Q: The target is a bacterial Fe2OG dioxygenase domain-containing protein: MKEIVHYSDNTIVIKKLLEDIVCDSLIRESEAVGFDDAPITTSSGPVMRQDIRNNTRVIIDRADMADQMWRLCRDYMFDEFKGRIAIGLNERFRFYRYDKGEQFDWHHDGYYERDNGERSQFTLMFYLNDDYIGGTTDFGEFSITPEKGDALLFWHHQIHRGSPVISGTKYVIRTDVMYSNRT

The starting binder is a nanobody, numbered sequentially along its chain: QVQLQESGGGLVQAGGSLRLSCAVSGSVSDIEIMGWYRQAPGKQREFVASISSDGTTIYRDSVKGRFTISRDNAKNTVYLQMNSLKPEDTAVYYCNAWGDVYTPSGEPQQYWGQGTQVTVSS

Predicted structure:
């Protein structure tokens, strides 16, 4: 098993989950698709709020990648949480790029629910590089400075931010851990 | 529409206390997390404290043990009790609230107040 660093009851880092060559390939794929400005969600739909979020994003739906990444990470999941069982990853991958001065201010994550009632409860982040300065992932009680290939797992309700990148470019992927219907 | 209004700010000497309140009005049934952020002149807005509907609290390290967040669901109000105040706590304090958001957005709906000034003199 990979090394696990516990930060809180609902927040862990899985060290070196992805190989360097996989991280490099994912960066190239995301740049080939192209990043765009990322909105926030409001009651009136998506809104650009550069004072809250000014990083960029590309969304790629890949069921094959969800299956592949699930096989790598499944043994590290919170297997049962709030009456549901972990079953896989959301096929919707959010690729984020942070250039110098870019950030995503304090927020919590929303959940994804499928038509069949399966719903996500945990955020799973993959850090694709570490050759930048700044750009920590901050929680209220602690900050995380991940290394290339690390994965971060945390409960959606954890307030967090991507702090400003001081130099370089930060690349991360977000997906969600999907949980079963209640039985 | 949800609206947030802060009150309770003011001038206080170092070591003193203040209690901030944030009244929530409008369609409030979907508010999962409420919290406080602050912004000093020339600095980025920073997290102070949050409280979930189930009572779970999270605090910024620098205020832990001095500040207490609480929530009165019947009044749709969140409070921040600030004790042992320091000049470094001087900022505009903003209340915020977060809805619980399901597919497809993945990001929660958020609401912000207008802010209340807290000034701590040395």
């Amino acid at each position: 098993m990979k090394e696990i660093v516990h930060y809180s009851d609902n927040t862990i880092v899985i060290k070196k989950l992805l190989e360097d060559i996989v991280c490099d390939s994912l960066i190239r794929e995301s740049e080939a698709v192209g990043f765009d400005d990322a909105p926030i969600t409001t009651s009136s739909g998506p809104v650009m709020r550069q004072d809250i979020r000014n990083n960029t994003r590309v969304i790629i739906d890949r069921a094959d990648m969800a299956d592949q990444m699930w096989r790598l990470c499944r043994d590290y999941m919170f297997d049962e949480f709030k009456g549901r069982i972990a079953i896989g990853l959301n096929e919707r991958f959010r690729f984020y790029r942070y250039d110098k001065g870019e950030q995503f201010d304090w927020h919590h994550d929303g959940y994804y629910e499928r038509d069949n009632g399966e719903r996500s409860q945990f955020t799973l982040m993959f850090y694709l590089n570490d050759d930048y300065i700044g750009g920590t992932t901050d929680f209220g009680e602690f900050s995380i400075t991940p290394e290339k290939g690390d994965a971060l797992l945390f409960w959606h309700h954890q307030i967090h931010r991507g702090s400003p990148v001081i130099s370089g470019t930060k690349y991360v992927i977000r997906t969600d851990v999907m949980y079963s219907n209640r039985t | 529409q949800v609206q947030l209004q802060e009150s309770g700010g003011g001038l206080v000497q170092a070591g003193g206390s203040l209690r901030l309140s944030c009244a929530v009005s409008g369609s409030v049934s979907d508010i999962e997390i409420m919290g406080w952020y602050r912004q000093a002149p020339g600095k980025q807005r920073e997290f102070v404290a949050s409280i979930s509907s189930d009572g779970t609290t999270i605090y910024r390290d620098s205020v832990k043990g001095r500040f207490t967040i609480s929530r009165d669901n019947a009044k749709n109000t969140v409070y921040l009790q600030m004790n042992s105040l320091k000049p470094e706590d001087t900022a505009v304090y903003y209340c915020n609230a977060w809805g619980d958001v399901y597919t497809p957005s993945g990001e929660p709906q958020q609401y912000w107040g207008q802010g209340t000034q807290v000034t701590v003199s040395s």

A: All structures here, and every gain, loss or tie, are estimates from computation rather than measurements.

Q: What happens when the binder's tyrosine 59 goes to isoleucine in CDR2, and glycine 106 to glutamate in CDR3?

A: The prediction is about level, so the starting design remains the baseline. Neither version settles convincingly on the target, leaving no trustworthy contacts to compare.

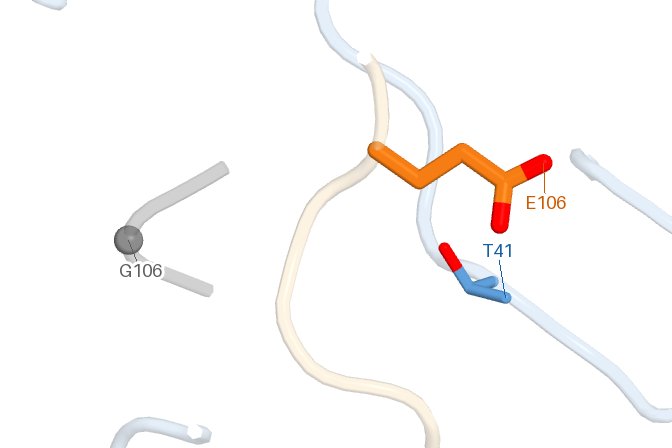
Glycine 106 to glutamate near the target's Thr41, with the old binder overlaid on the new pose; the old residue is gray, the new one orange and the target blue. Only one of the repeated predictions is pictured each time, with dashes for its possible hydrogen bonds; the description keeps to bonds found in a majority of the models.

Q: What about tyrosine 102 to proline, in CDR3?

A: The modelled interface improves, and this becomes the baseline. The nanobody now has a credible placement, with Pro102 resting against the target's Tyr111. Proline restricts the backbone, so it may hold the loop in a shape that fits.

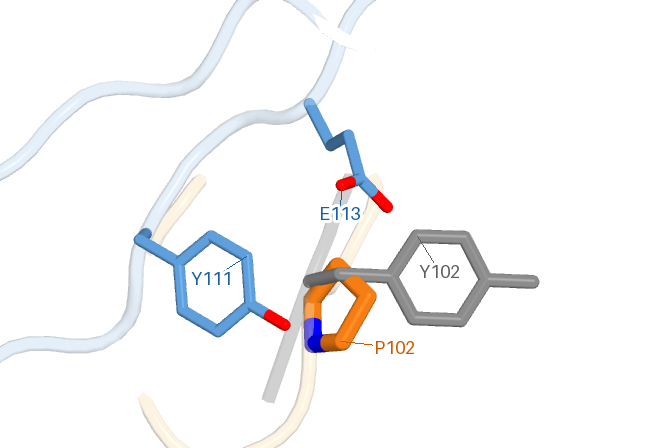
Tyrosine 102 to proline, with the target's Tyr111 and Glu113.

Q: And glutamine 110 to glutamate, further along CDR3?

A: The prediction hardly moves, and the baseline stays. Both residues lie against the target's Ile40 and hydrogen-bond to its Thr41, backbone to backbone, which needs no particular side chain. Closer contact between the binder's Asp100 and the target's Tyr111 brings no evident benefit.

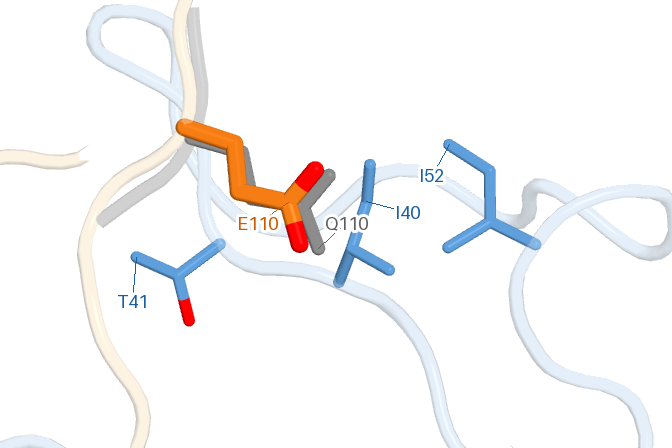
Glutamine 110 to glutamate, with the target's Ile40, Thr41 and Ile52.

Q: How does valine 101 to tryptophan fare in the same loop?

A: It is a poorer predicted binder and is dropped. Valine only grazes the target's Tyr111, and with tryptophan the placement becomes uncertain. The large ring may be hard to accommodate beside the binder's Pro102.

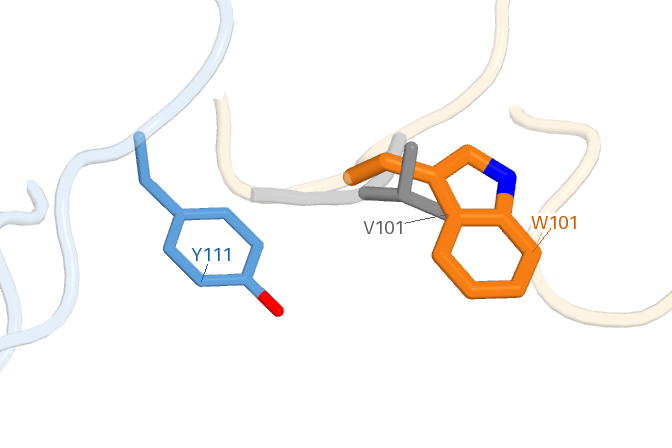
Valine 101 to tryptophan, with the target's Tyr111.

Q: Suppose CDR3 takes both aspartate 100 to glycine and glutamate 107 to arginine?

A: That comes out far behind in the prediction, and both are discarded. No reliable pose remains. Asp100 only brushes the target's Tyr111 and His157, but Glu107 forms salt bridges with its Arg53 and Arg57 and a hydrogen bond to its Tyr96. Putting a positive charge there is the likelier culprit, though glycine could also loosen the loop.

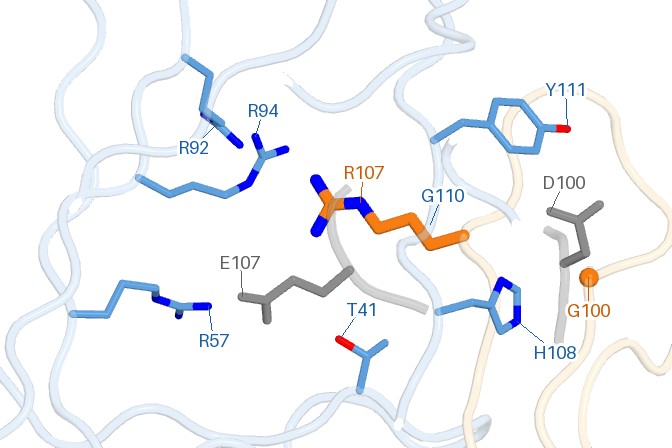
Glutamate 107 to arginine and aspartate 100 to glycine, overlaid on the earlier pose, with target residues including Arg57, Arg94 and Tyr111.

Q: What of glutamate 32 to isoleucine in CDR1, with isoleucine 58 to leucine in CDR2?

A: The pair roughly ties with the baseline and is not kept. Ile32 packs against the target's His108 and His157, where glutamate barely reaches His157. Leu58 retains the target's Trp106 and Gly140 and adds its Ile159. Elsewhere one packing contact appears and another goes, so gains and costs may cancel.

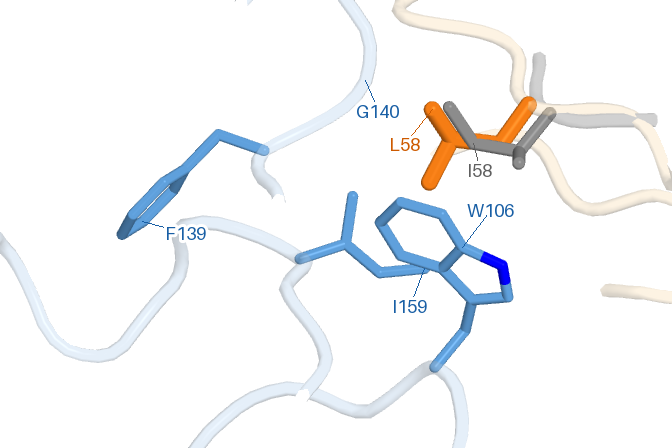
Isoleucine 58 to leucine, with the target's Trp106, Phe139, Gly140 and Ile159.

Q: What does proline 104 to aspartate do in CDR3?

A: It gives a better predicted binder, which becomes the baseline. The backbone hydrogen bond to the target's Arg92 persists, and the binder's Asp100 settles against the target's Tyr111. These contacts explain little. A negative charge may suit the nearby arginine, although no salt bridge appears.

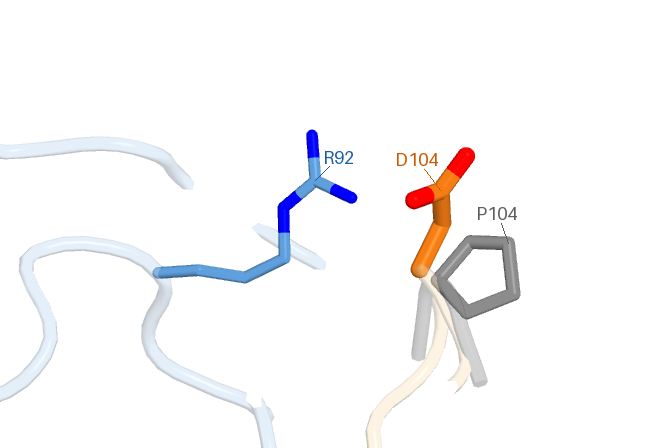
Proline 104 to aspartate, with the target's Arg92.

Q: Next, proline 102 to phenylalanine with glutamate 107 to aspartate, both in CDR3?

A: The modelled interface deteriorates sharply, and the baseline stands. The docking becomes unreliable, so Pro102's contact with the target's Tyr111 and Glu107's bonds to its Arg57 and Tyr96 have no clear replacements. Phenylalanine removes proline's constraint, and aspartate keeps the charge but shortens its reach. Either could be responsible.

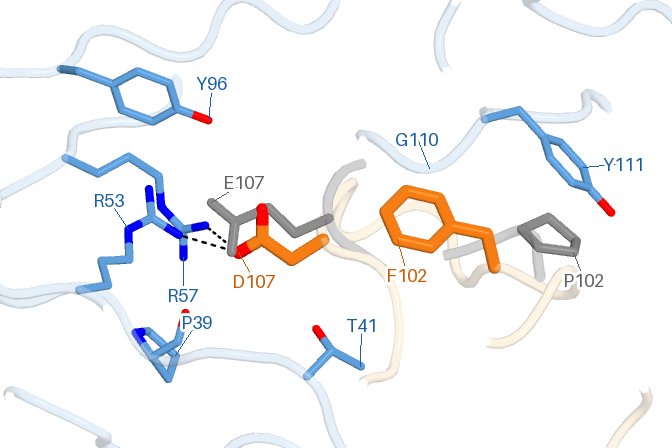
Glutamate 107 to aspartate and proline 102 to phenylalanine, with target residues including Arg53, Arg57, Tyr96 and Tyr111.

Q: And isoleucine 33 to threonine, in CDR1?

A: The variant falls behind in the prediction and is set aside. Isoleucine touches the target's His107, His108 and Ile159, while threonine keeps only His108. The binder's Ile58 also leaves the target's Trp106, which the binder's Tyr37 now meets. A smaller, more polar side chain probably fills this patch less well.

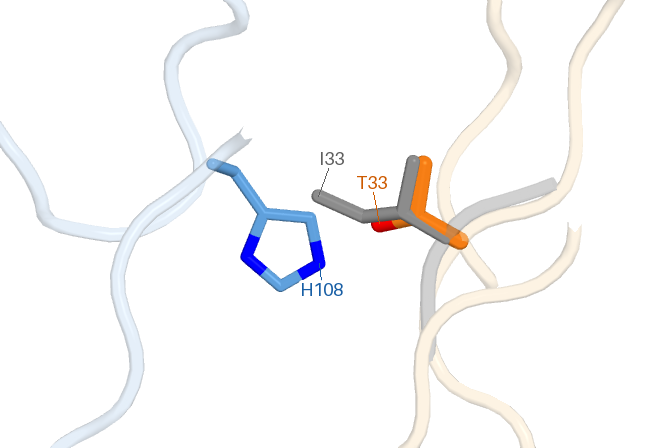
Isoleucine 33 to threonine beside the target's His108, with the old binder overlaid on the new pose.

Q: What about isoleucine 58 to leucine on its own?

A: This is a much poorer predicted binder, so isoleucine stays. It sits against the target's Trp106, Gly140 and Ile159, whereas the leucine variant has no dependable pose. The earlier tie with leucine included the binder's Ile32 and Pro104, so tolerance for it seems to depend on the rest of the design.

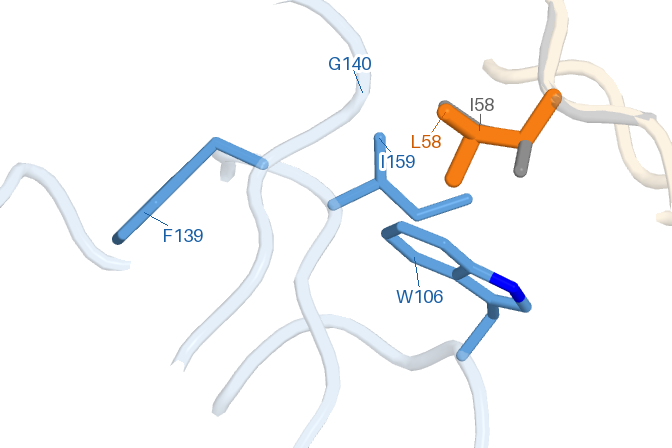
Isoleucine 58 to leucine, overlaid on the earlier pose, with the target's Trp106, Phe139, Gly140 and Ile159.

Q: How about isoleucine 58 to glutamine, together with tryptophan 98 to tyrosine in CDR3?

A: They come out ahead in the prediction, and both enter the baseline. The pose shifts. Gln58 leaves the target's Trp106 and Gly140, hydrogen-bonds to the backbone of its His157 and Ile159, and packs along Gln158 and Ile159. Tyr98 keeps tryptophan's contacts with the target's His107 and His108 and adds Ile159. The binder's Tyr37 and Phe47 take over Trp106 and Gly140. Glutamine's amide can pair with exposed backbone as isoleucine cannot, but this round does not separate the two mutations.

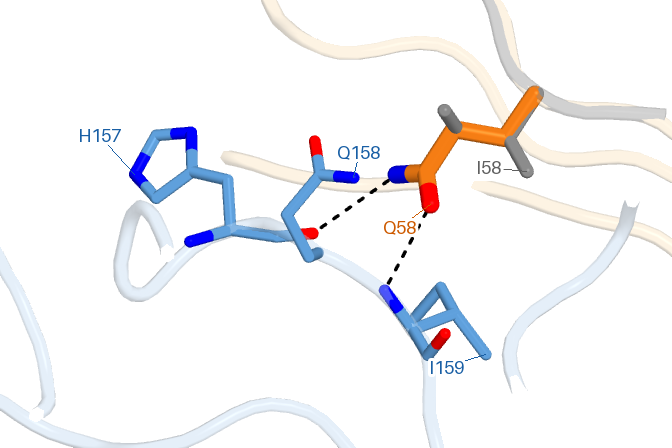
Isoleucine 58 to glutamine beside the target's His157, Gln158 and Ile159, with the old binder overlaid on the new pose.

Q: What follows from threonine 103 to tyrosine, in CDR3?

A: The modelled interface deteriorates, and threonine is retained. Tyrosine leans on the target's Arg94 and Tyr111, but the backbone hydrogen bond to that Tyr111 disappears. The binder's Ser105 also loses backbone bonds to the target's Tyr111 and Arg174. The ring seems to gain packing at the cost of the loop's alignment.

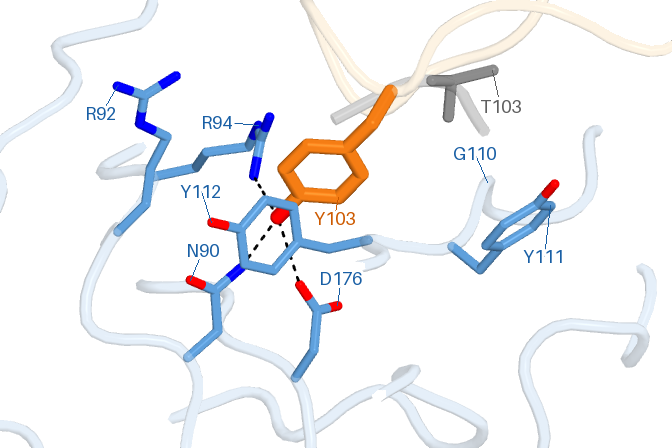
Threonine 103 to tyrosine, with target residues including Arg92, Arg94 and Tyr111.

Q: And serine 105 to aspartate, nearby?

A: The result is a better predicted binder and the new baseline. Serine's hydrogen bonds to the target's Asn90, Asp176, Arg174 and Tyr111 give way to a salt bridge with its Arg57, while a backbone bond to its Arg94 remains. The binder's Tyr98 gains a hydrogen bond to the target's His108 backbone, and its Asp100 gains one to the target's Tyr111. A carboxylate plausibly suits this arginine-rich surface.

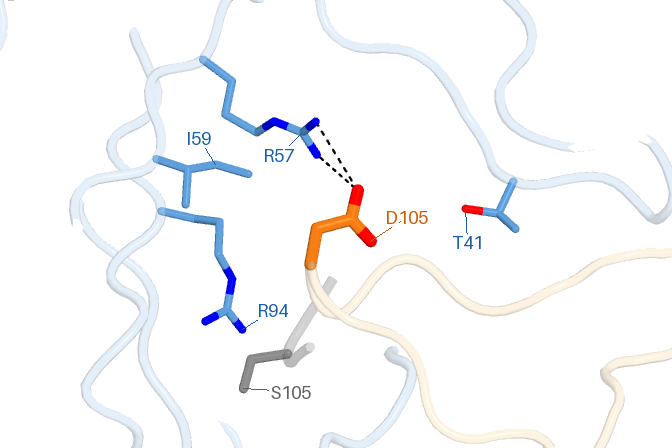
Serine 105 to aspartate near the target's Thr41, Arg57, Ile59 and Arg94, with the old binder overlaid on the new pose.

Q: What does aspartate 54 to glutamate do in CDR2?

A: It lands far behind in the prediction and is dropped. Both acids form a salt bridge with the target's Lys82. However, the binder's Ser52, Thr56 and Asp100 lose their holds on the target's His157, Trp155 and Tyr111, respectively, despite new packing elsewhere. Keeping the bridge with a longer side chain may displace the neighbors.

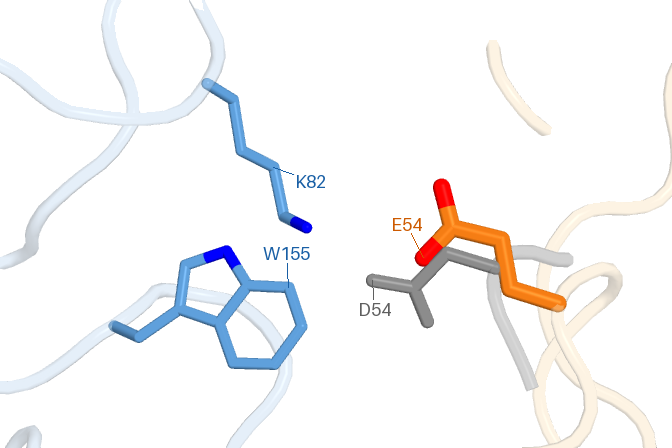
Aspartate 54 to glutamate, with the target's Lys82 and Trp155.

Q: What about proline 108 to tyrosine, in CDR3?

A: That makes a poorer predicted binder, so proline stays. Tyrosine keeps the packing on the target's Asp109 and Gly110 and adds its His108. Yet the binder's Glu107 loses a backbone hydrogen bond to the target's Thr41, and its Gln109 leaves the target's Ser43. Proline probably helps position the residues on either side.

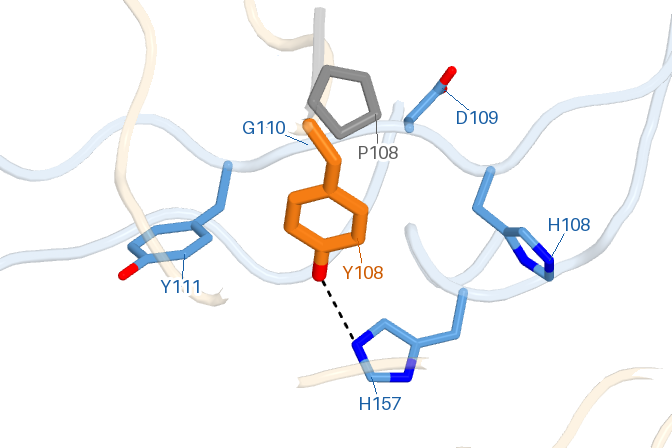
Proline 108 to tyrosine, with target residues including His108, Asp109 and Gly110.

Q: And serine 52 to threonine, in CDR2?

A: The modelled interface holds roughly steady, and the baseline is unchanged. Serine hydrogen-bonds to the target's His157, while threonine, with its extra methyl, packs against it instead. The exchange appears about even.

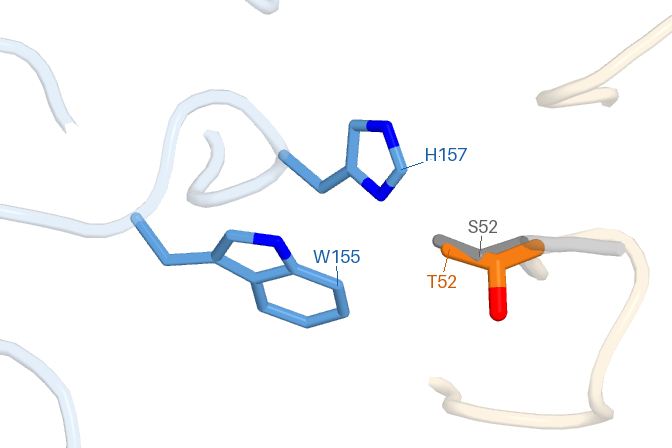
Serine 52 to threonine, with the target's Trp155 and His157.

Q: How does glycine 106 to alanine fare in CDR3?

A: The modelled interface deteriorates markedly, and glycine stays. Its backbone hydrogen bonds to the target's Gly110 and Arg174 are replaced by packing on the target's Ile40 and Thr41. The salt bridge from the binder's Asp105 to the target's Arg57 also breaks. This pose probably needs glycine's small size or backbone freedom. The earlier tie with glutamate here says little, since neither design then had a settled pose.

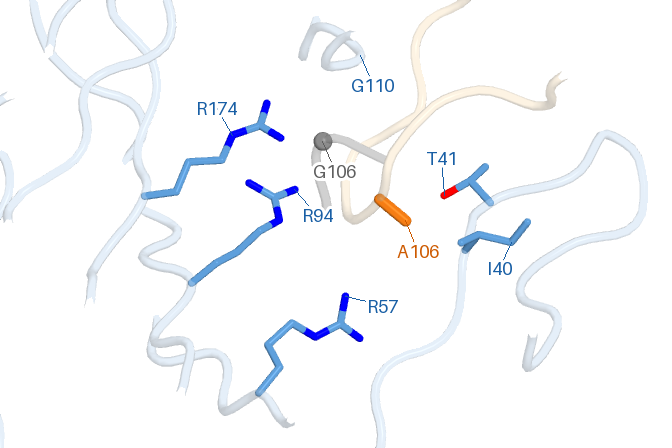
Glycine 106 to alanine, with target residues including Ile40, Thr41, Gly110 and Arg174.

Q: What about tyrosine 59 to glutamine, in CDR2?

A: It comes out behind in the prediction and is not kept. Both residues merely skim the target's Gly140 and Glu141, and the binder's distant Glu107 loses its backbone bond to the target's Thr41. The local contacts do not explain the decline.

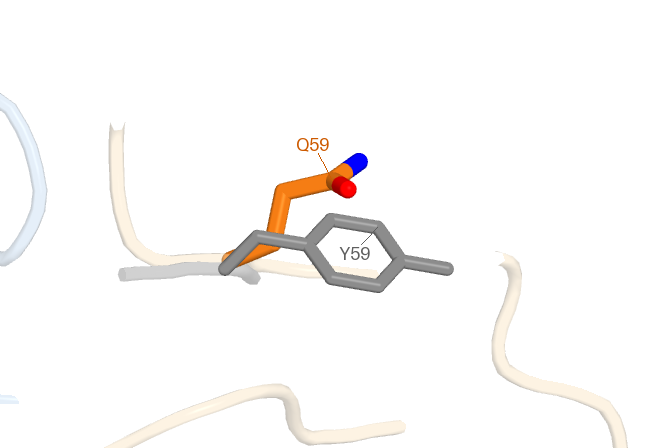
Tyrosine 59 to glutamine, with no target residue close enough to be drawn.

Q: Which design is best overall?

A: The one carrying isoleucine 58 to glutamine, tryptophan 98 to tyrosine, tyrosine 102 to proline, proline 104 to aspartate and serine 105 to aspartate. It is a far better predicted binder than the start, with a confidently modelled interface.

Its sequence is: QVQLQESGGGLVQAGGSLRLSCAVSGSVSDIEIMGWYRQAPGKQREFVASISSDGTTQYRDSVKGRFTISRDNAKNTVYLQMNSLKPEDTAVYYCNAYGDVPTDDGEPQQYWGQGTQVTVSS

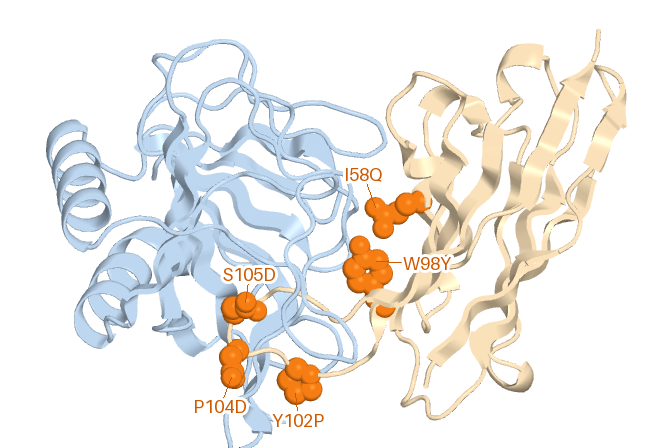
The whole final complex, with the target pale blue, the binder pale orange and the side chains that differ from the start as orange spheres.

Q: What does this target want from a binder?

A: The predictions favor an acidic, precisely shaped CDR3. The binder's Asp105 pairs with the target's Arg57, and its Glu107 with the target's Arg53 and Arg57. Aspartate is also preferred to proline at binder position 104. The binder's Pro102 and Pro108 appear to shape the loop, while its Thr103 and Gly106 bond to the target's Tyr111 and Gly110, backbone to backbone.

Around the target's His108 and its stretch from His157 to Ile159, the predictions favor a hydrophobic Ile33 on the binder, with Gln58 and Tyr98, supported only as a pair, hydrogen-bonding to target backbone. Binder position 54 suits the short aspartate against the target's Lys82, and position 52 accepts serine or threonine. The framework's Tyr37 and Phe47 cover the target's Trp106, though neither is varied.

The predictions argue against bulky rings at binder positions 101, 103 and 108, even a methyl at 106, glutamine at 59 and, less certainly, leucine at 58 or replacing Glu107. Extra packing is a poor trade here when it costs the loop its backbone hydrogen bonds.